Swapping side chains on a nanobody against an ANTAR domain protein

A glutamate stood out on the helical face of the target, ringed in the starting model by hydrogen bonds from the binder. The target was an ANTAR domain-containing protein from Dermatophilaceae bacterium Sec6.4, and the binder was a 120-residue nanobody. All structures and binding effects here were predicted by computer, and none was measured at the bench.

Target sequence: MTVHNAHTLSLAMTLTTQLQTALLNRPVIDEAIGLIRSRTGVSSARARERLQTMSQHEHVKMVEIAQHLVDEAIRRTRARHTGS

Starting nanobody: QVQLQESGGGLVQPGGSLRLSCAASGSIDDVILMGWYRQAPGKQREQVATIFGTGYTKYADSVKGRFTISRDNAKNTVYLQMNSLKPEDTAVYYCNAFSLYGKRQALFSWGQGTQVTVSS

The two are predicted to dock like this:
């Protein structure tokens, strides 16, 4: 294989990127579950239920809810360091 | 627990403007989003606008371009600027908060509602 055509390589890179994106989205939901558990003490199942309830209530995907939680937690940590 | 106090409703002519306010107090660190819902007589309550702590906003299609939700973090207050009002916007408007980090009984908090009437 000197060079499989550029189309074959481009397709393979596209599929790899799609798989990597799907795998990366799962950790952010787990991070959000961890944040809820750390602050409330509820089980992982109950933390997930809170995310599902919010997702259904607001019509926003769970992964987007989770990303907002993680981003807000980071922002609150920076604000506490600035104001302590 | 989160307490919500609404203000700013009233009677306005079509094409007019109103600004609603919702002040939050109590366990506000548990709140991850706030928003506005409305309910017209004989209809189901519907979402109008939501704002996340990150600043992300979401609007119902019927109000996009006319209504703007905003938040003053220092005052823990959310505003709904309502421009180009139509008779169809007539409803009781409710402030809502979702306490994702709260105790079970405090996940949802609602204000008492403020009447908005758009009529000639």
């Amino acid at each position: 294989m000197t060079v499989h055509n550029a189309h074959t390589l481009s397709l393979a890179m596209t599929l790899t990127t799609q798989l990597q994106t799907a795998l990366l989205n799962r950790p952010v939901i787990d991070e959000a579950i961890g944040l809820i558990r750390s602050r409330t003490g509820v089980s992982s199942a109950r933390a997930r239920e809170r995310l599902q309830t919010m997702s259904q209530h607001e019509h926003v995907k769970m992964v987007e809810i989770a990303q907002h939680l993680v981003d807000e937690a980071i922002r609150r940590t920076r604000a506490r360091h600035t104001g302590s | 627990q989160v307490q919500l106090q609404e203000s700013g409703g009233g009677l306005v002519q079509p094409g007019g403007s109103l600004r609603l306010s919702c002040a939050a107090s109590g366990s506000i660190d548990d709140v991850i989003l706030m928003g506005w819902y409305r309910q017209a007589p004989g209809k189901q309550r519907e979402q109008v606008a939501t704002i996340f702590g990150t600043g992300y906003t979401k609007y119902a299609d019927s109000v996009k371009g006319r209504f703007t939700i905003s938040r003053d973090n220092a005052k823990n207050t959310v505003y709904l600027q309502m421009n180009s009002l139509k008779p169809e916007d007539t409803a009781v408007y409710y402030c809502n908060a979702f306490s994702l980090y709260g105790k079970r009984q405090a996940l949802f908090s609602w204000g008492q509602g403020t009447q908005v009437t758009v009529s000639s």

Numbering ran sequentially along each chain, without an antibody scheme. At the outset, the target's Glu58 bonded to binder Tyr37, Gln47 and Thr50. The binder's CDR1 loop lay against target Met54, CDR2 against His68, and CDR3 across Arg50. Each mutant was made from, and compared with, the best design so far, the current lead.

The mutant p.Gly102Thr + p.Leu107Ile was likely an improvement in predicted binding. In CDR3, Thr102 kept the glycine's backbone hydrogen bond to target Arg50, while Ile107 still rested on Arg50 and also reached target Thr53. Both new side chains branch near the backbone and may have steadied the loop, though neither was tested alone. This became the current lead.

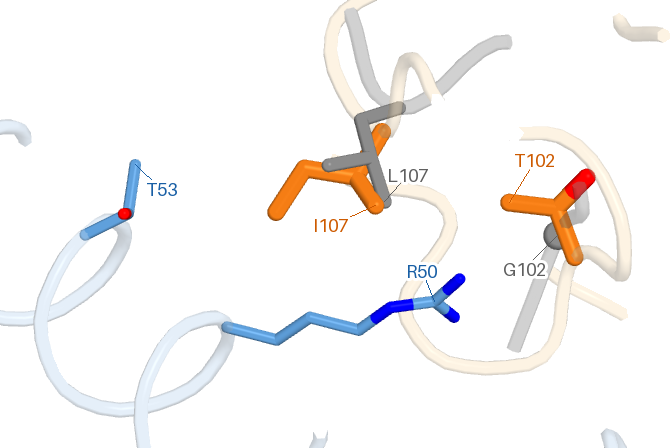
Close-up of p.Gly102Thr + p.Leu107Ile by target Arg50 and Thr53, with old side chains gray, new ones orange and target residues blue. The close-ups each come from a single predicted structure, whose polar contacts are dashed; the text counts only contacts that most of the models share.

Under the p.Asp29Gly + p.Thr102Gln variant, interaction with the target was predicted to be strongly disfavoured. Binder Asp29 and Thr102 had made backbone hydrogen bonds to target Arg76 and Arg50, respectively. The mutant could not be placed reliably, so its contacts offered no explanation.

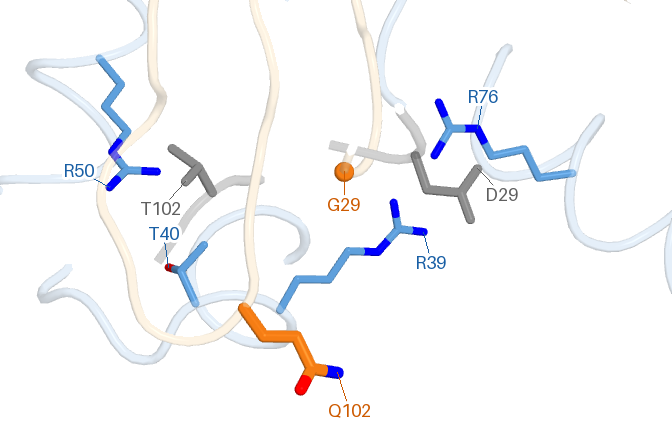
The swaps p.Asp29Gly + p.Thr102Gln, overlaid on the earlier pose, with target Arg39, Arg50 and Arg76.

There was reason to expect that p.Phe98Ile + p.Leu100Phe made binding much weaker. In CDR3, Ile98 lost the ring's contact with target His57, while Phe100 spread further than leucine, onto target Ile36, Leu51 and Ile65. Binder Gln47 and Lys58 lost their hydrogen bonds to target Glu58, so the extra hydrophobic contact may have come at the expense of polar fit.

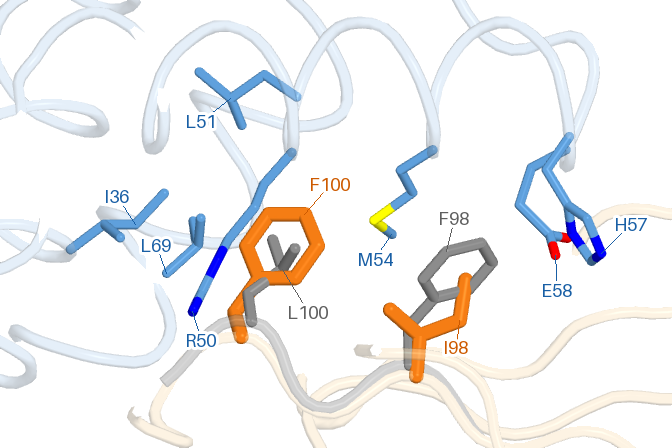
The swaps p.Phe98Ile + p.Leu100Phe among target Ile36, Arg50, Leu51, Met54, His57 and Glu58.

The swap p.Ile32Met was likely a setback for modelled binding. This CDR1 residue had sat on target Met54 and Leu69, and methionine added His68, but binder Gln47 lost its bond to target Glu58. A longer, more flexible chain perhaps suited this hydrophobic patch less than a compact, branched one.

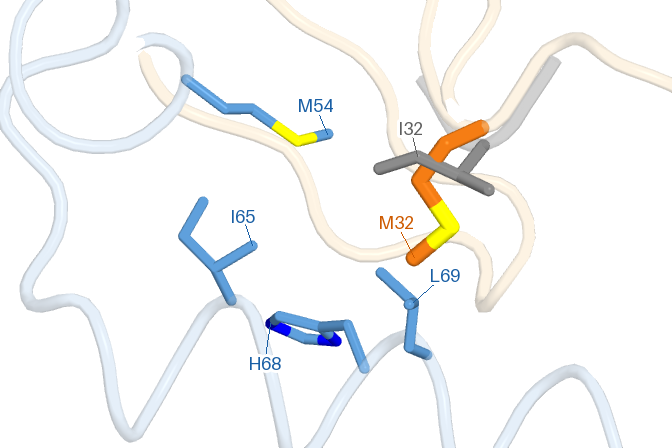
The swap p.Ile32Met beside target Met54, His68 and Leu69.

With p.Asp29Gln + p.Phe52His + p.Lys58Ser + p.Phe98Asn, the computed interaction was heavily disfavoured. Binder Phe52 had covered target Ile65 and His68, Phe98 had covered Met54, His57 and Glu58, and Lys58 had bonded to the Glu58 backbone. No trustworthy pose emerged. Trading both hydrophobic rings for polar groups was a plausible cause, but the swaps could not be separated.

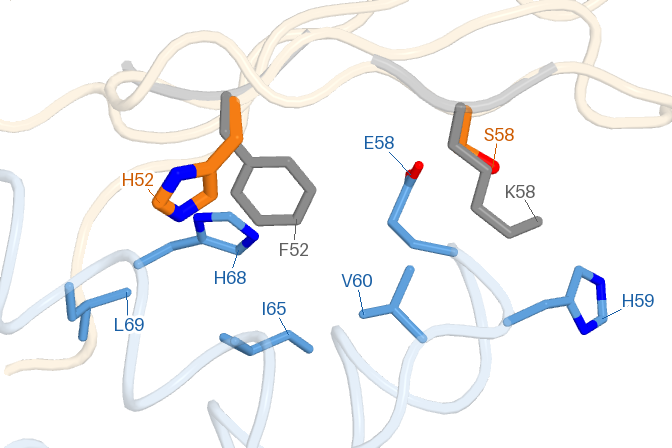
The swaps p.Phe52His and p.Lys58Ser, superposed on the earlier pose, with target Glu58, His59, Val60, Ile65 and His68.

The prediction gave reason to expect weaker binding from p.Phe52Trp + p.Ser99Ala + p.Leu100Ile + p.Thr102Ile. Binder Trp52 added contact with target Met54, while Ile100 left Met54 and met Ile36. Ala99 lost a faint touch on target Arg50, and Ile102 kept the backbone bond there. Binder Tyr37 lost its bond to the target's His57 backbone. These mixed changes singled out no cause.

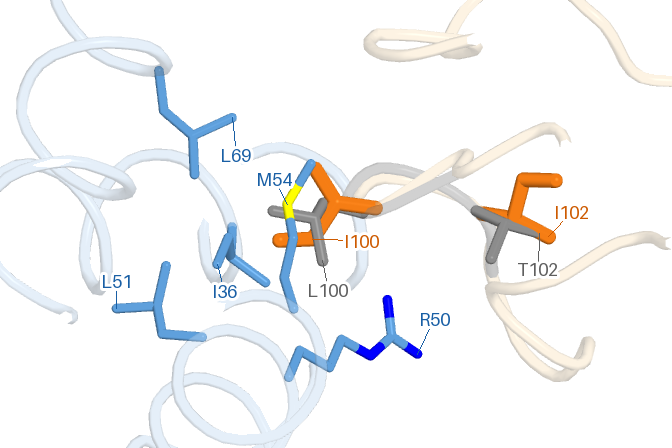
The swaps p.Leu100Ile and p.Thr102Ile near target Ile36, Arg50, Met54 and Leu69.

The pair p.Thr54Trp + p.Thr102Glu was likely a major setback, by prediction. In CDR2, Thr54 had hydrogen-bonded to target His68 and nestled against Asp71 and Glu72. Tryptophan only leaned on His68, and binder Phe52 came away from target Ile65 and His68, suggesting that the bulky ring displaced the loop. Binder Glu102 kept the backbone bond to target Arg50 but formed no salt bridge.

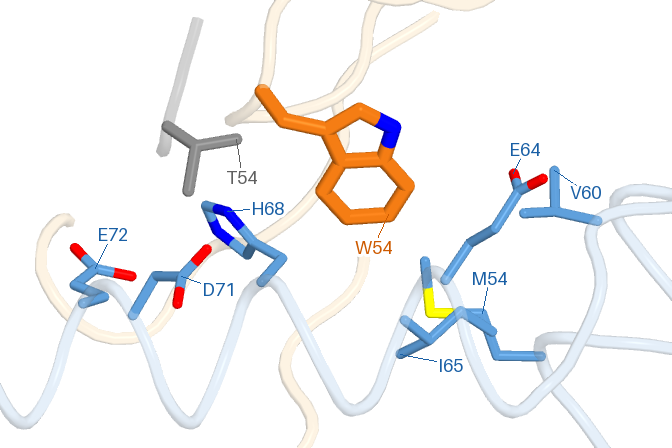
The swap p.Thr54Trp with target His68, Asp71 and Glu72.

Under the p.Phe98Trp variant, interaction with the target was predicted to be favoured. The binder's tryptophan kept the phenylalanine's contacts with target Met54, His57 and Glu58, extended to Thr53, and hydrogen-bonded to Glu58. Indole offers both a broad face and an NH donor, which probably suited a spot where a methionine lay beside a carboxylate. This mutant became the current lead.

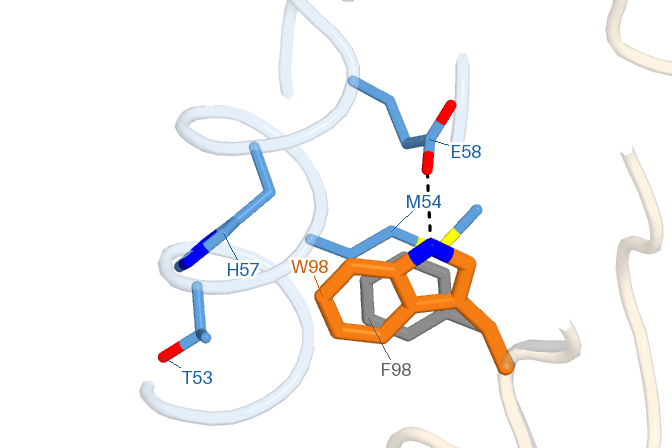
The swap p.Phe98Trp against target Thr53, Met54, His57 and Glu58.

There was reason to expect far weaker binding from p.Leu33Arg + p.Phe52Arg + p.Gly53Thr + p.Ser99Leu. Binder Leu33 and Phe52 had both lain on target Met54, Gly53 had made a backbone bond to target Arg75, and Ser99 had grazed Arg50. The model found no dependable placement. Arginines might have been poor cover for the nonpolar methionine, even with target Glu58 nearby.

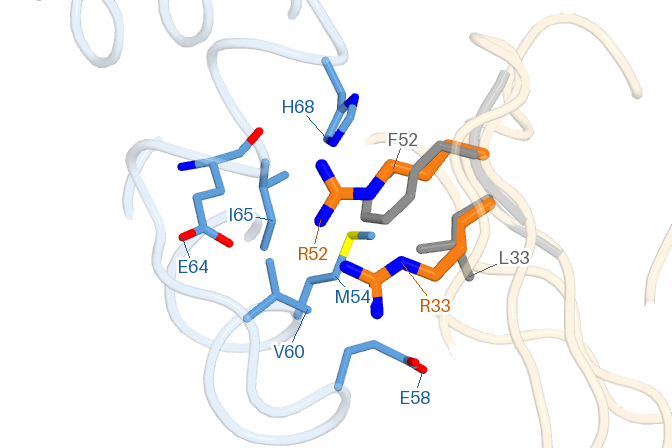
The swaps p.Leu33Arg and p.Phe52Arg, laid over the earlier pose, with target Met54, Glu58 and His68.

The mutant p.Leu100Asn + p.Thr102Trp + p.Lys103Asn + p.Phe108Met was likely a large setback in computed affinity. Binder positions 100 and 102 both lost their backbone bonds to target Arg50, and Asn100 gave up the leucine's packing on Arg50, Met54 and Leu69. Asn103 made no lasting contact, although Met108 reached target His57. CDR3 appeared to have lost much of its grip.

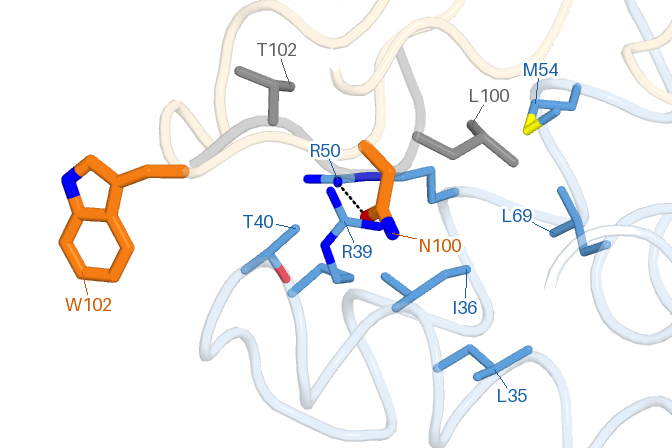
The swaps p.Leu100Asn and p.Thr102Trp near target Thr40, Arg50, Met54 and Leu69.

With p.Ile32Val + p.Tyr101Phe + p.Lys103Arg + p.Arg104Ser, the modelled interaction was favoured. Binder Val32 still lay on target Met54 and Leu69, and Phe101 on Leu35, Ile36 and Arg39. Arg103 brushed target Arg39 and Thr40 as lysine had, and Ser104 kept the backbone bond to Arg50. The unchanged contacts did not explain the gain, though removing a positive charge near Arg50 might have helped. All four swaps entered the current lead.

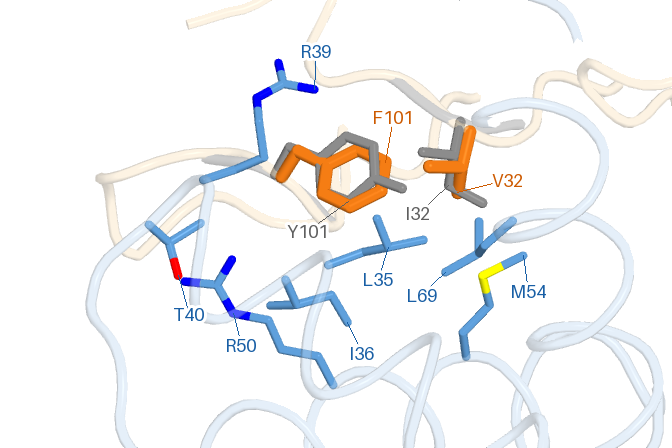
The swaps p.Ile32Val and p.Tyr101Phe with target Leu35, Ile36, Arg39, Met54 and Leu69.

There was reason to expect that p.Gly53Ser + p.Thr54Ile made binding neither stronger nor weaker. Binder Ser53 only skimmed target Glu72, as glycine had. Ile54 lost the hydrogen bond to target His68 but kept the packing on His68, Asp71 and Glu72 and added Arg75, which may have compensated. The current lead stood.

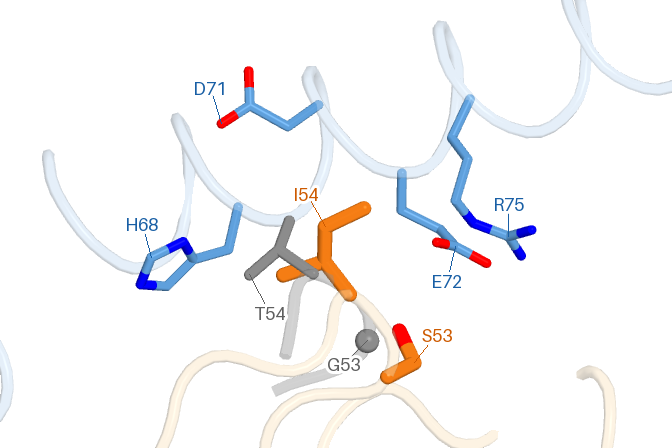
The swaps p.Gly53Ser + p.Thr54Ile by target His68, Asp71, Glu72 and Arg75.

The set p.Val31Tyr + p.Thr54Met + p.Lys58His + p.Ile107Asp was likely a severe setback for predicted binding. Binder Met54 left target His68, Asp71 and Glu72 and lay only on Arg75. Binder His58 kept the backbone bond to target Glu58 but lost that to His59, while Tyr31 remained marginal. Asp107 replaced packing on target Arg50 with a salt bridge, which apparently could not offset the losses.

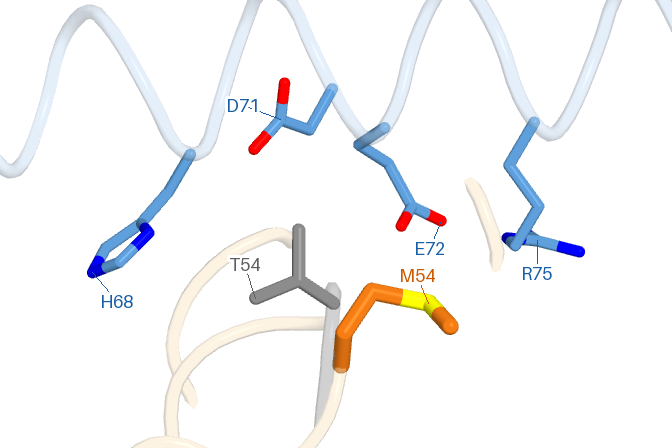
The swap p.Thr54Met with target His68, Asp71, Glu72 and Arg75.

Under the p.Phe108Met variant, interaction with the target was predicted to be essentially unaffected. The binder's phenylalanine had hardly reached target Glu58, whereas methionine settled on His57, as did binder Trp110. These contacts were perhaps too peripheral to matter, and the swap was not kept.

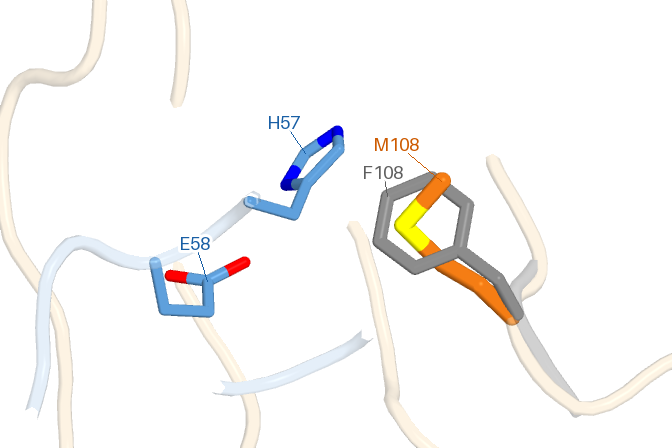
The swap p.Phe108Met beside target His57 and Glu58.

There was reason to expect that p.Gly53Asp + p.Leu100Phe weakened binding greatly. Binder Asp53 lost the glycine's slight contact with target Glu72, possibly through charge repulsion. Phe100 added target Leu51 and Leu69, but in CDR1, Asp29 and Asp30 lost their links to target Arg39, and Val32 left Met54. The larger ring may have crowded the neighbouring loop, though it was never tested alone.

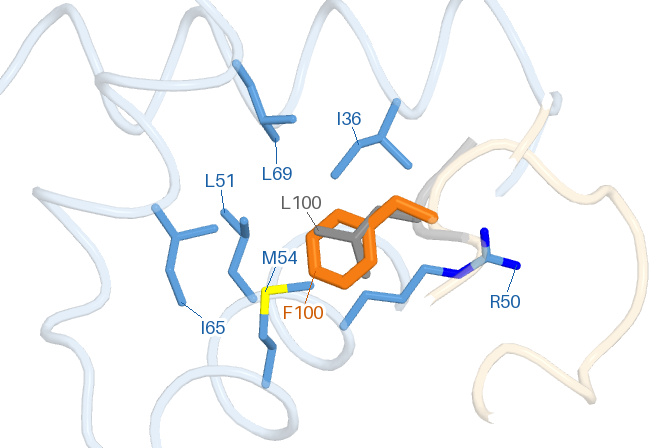
The swap p.Leu100Phe among target Arg50, Leu51, Met54 and Leu69.

The swap p.Thr102Tyr was likely a large setback in modelled binding. The binder's tyrosine kept the backbone bond to target Arg50, and binder Thr50 gained a bond to target Glu58, so the contacts did not account for the drop. The loop may simply have preferred a small residue here.

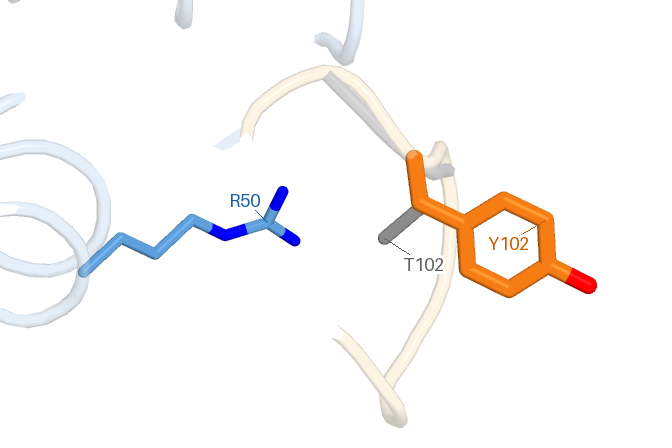
The swap p.Thr102Tyr next to target Arg50.

The best design overall carried p.Ile32Val + p.Phe98Trp + p.Tyr101Phe + p.Gly102Thr + p.Lys103Arg + p.Arg104Ser + p.Leu107Ile. It was predicted to bind far better than the start, with a confidently modelled interface.

Final nanobody: QVQLQESGGGLVQPGGSLRLSCAASGSIDDVVLMGWYRQAPGKQREQVATIFGTGYTKYADSVKGRFTISRDNAKNTVYLQMNSLKPEDTAVYYCNAWSLFTRSQAIFSWGQGTQVTVSS

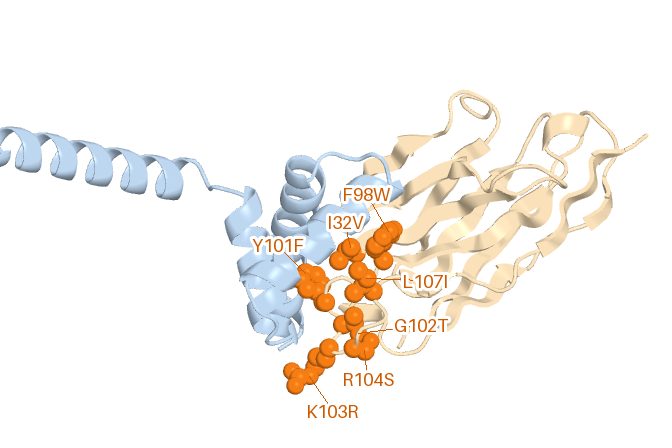
The whole final complex, with the target pale blue, the binder pale orange and side chains that differ from the start as orange spheres.

The predictions favoured hydrophobic cover over target Met54, supplied by binder Val32, Leu33, Phe52, Trp98 and Leu100, and hydrogen-bond donors around target Glu58, supplied by Tyr37, Gln47, Asn96 and Trp98. Tryptophan at 98 served both needs and was the only gain traced to a single swap. Target Arg50 was held by the CDR3 backbone at 100, 102 and 104, with Ile107 alongside. Near target Arg39, the favoured design had an aromatic ring at 101 and a salt bridge from Asp30. Against target His68, a compact, branched residue at binder position 54 fared best.

The predictions argued against methionine at binder position 32 and tyrosine at 102. Less certainly, because these came in combination, they disfavoured other replacements for Thr102, any replacement tried for Leu100 or Phe52, long or bulky side chains at 54, and polar or charged residues over the target's Met54. Extra contacts alone did not reliably improve predicted binding.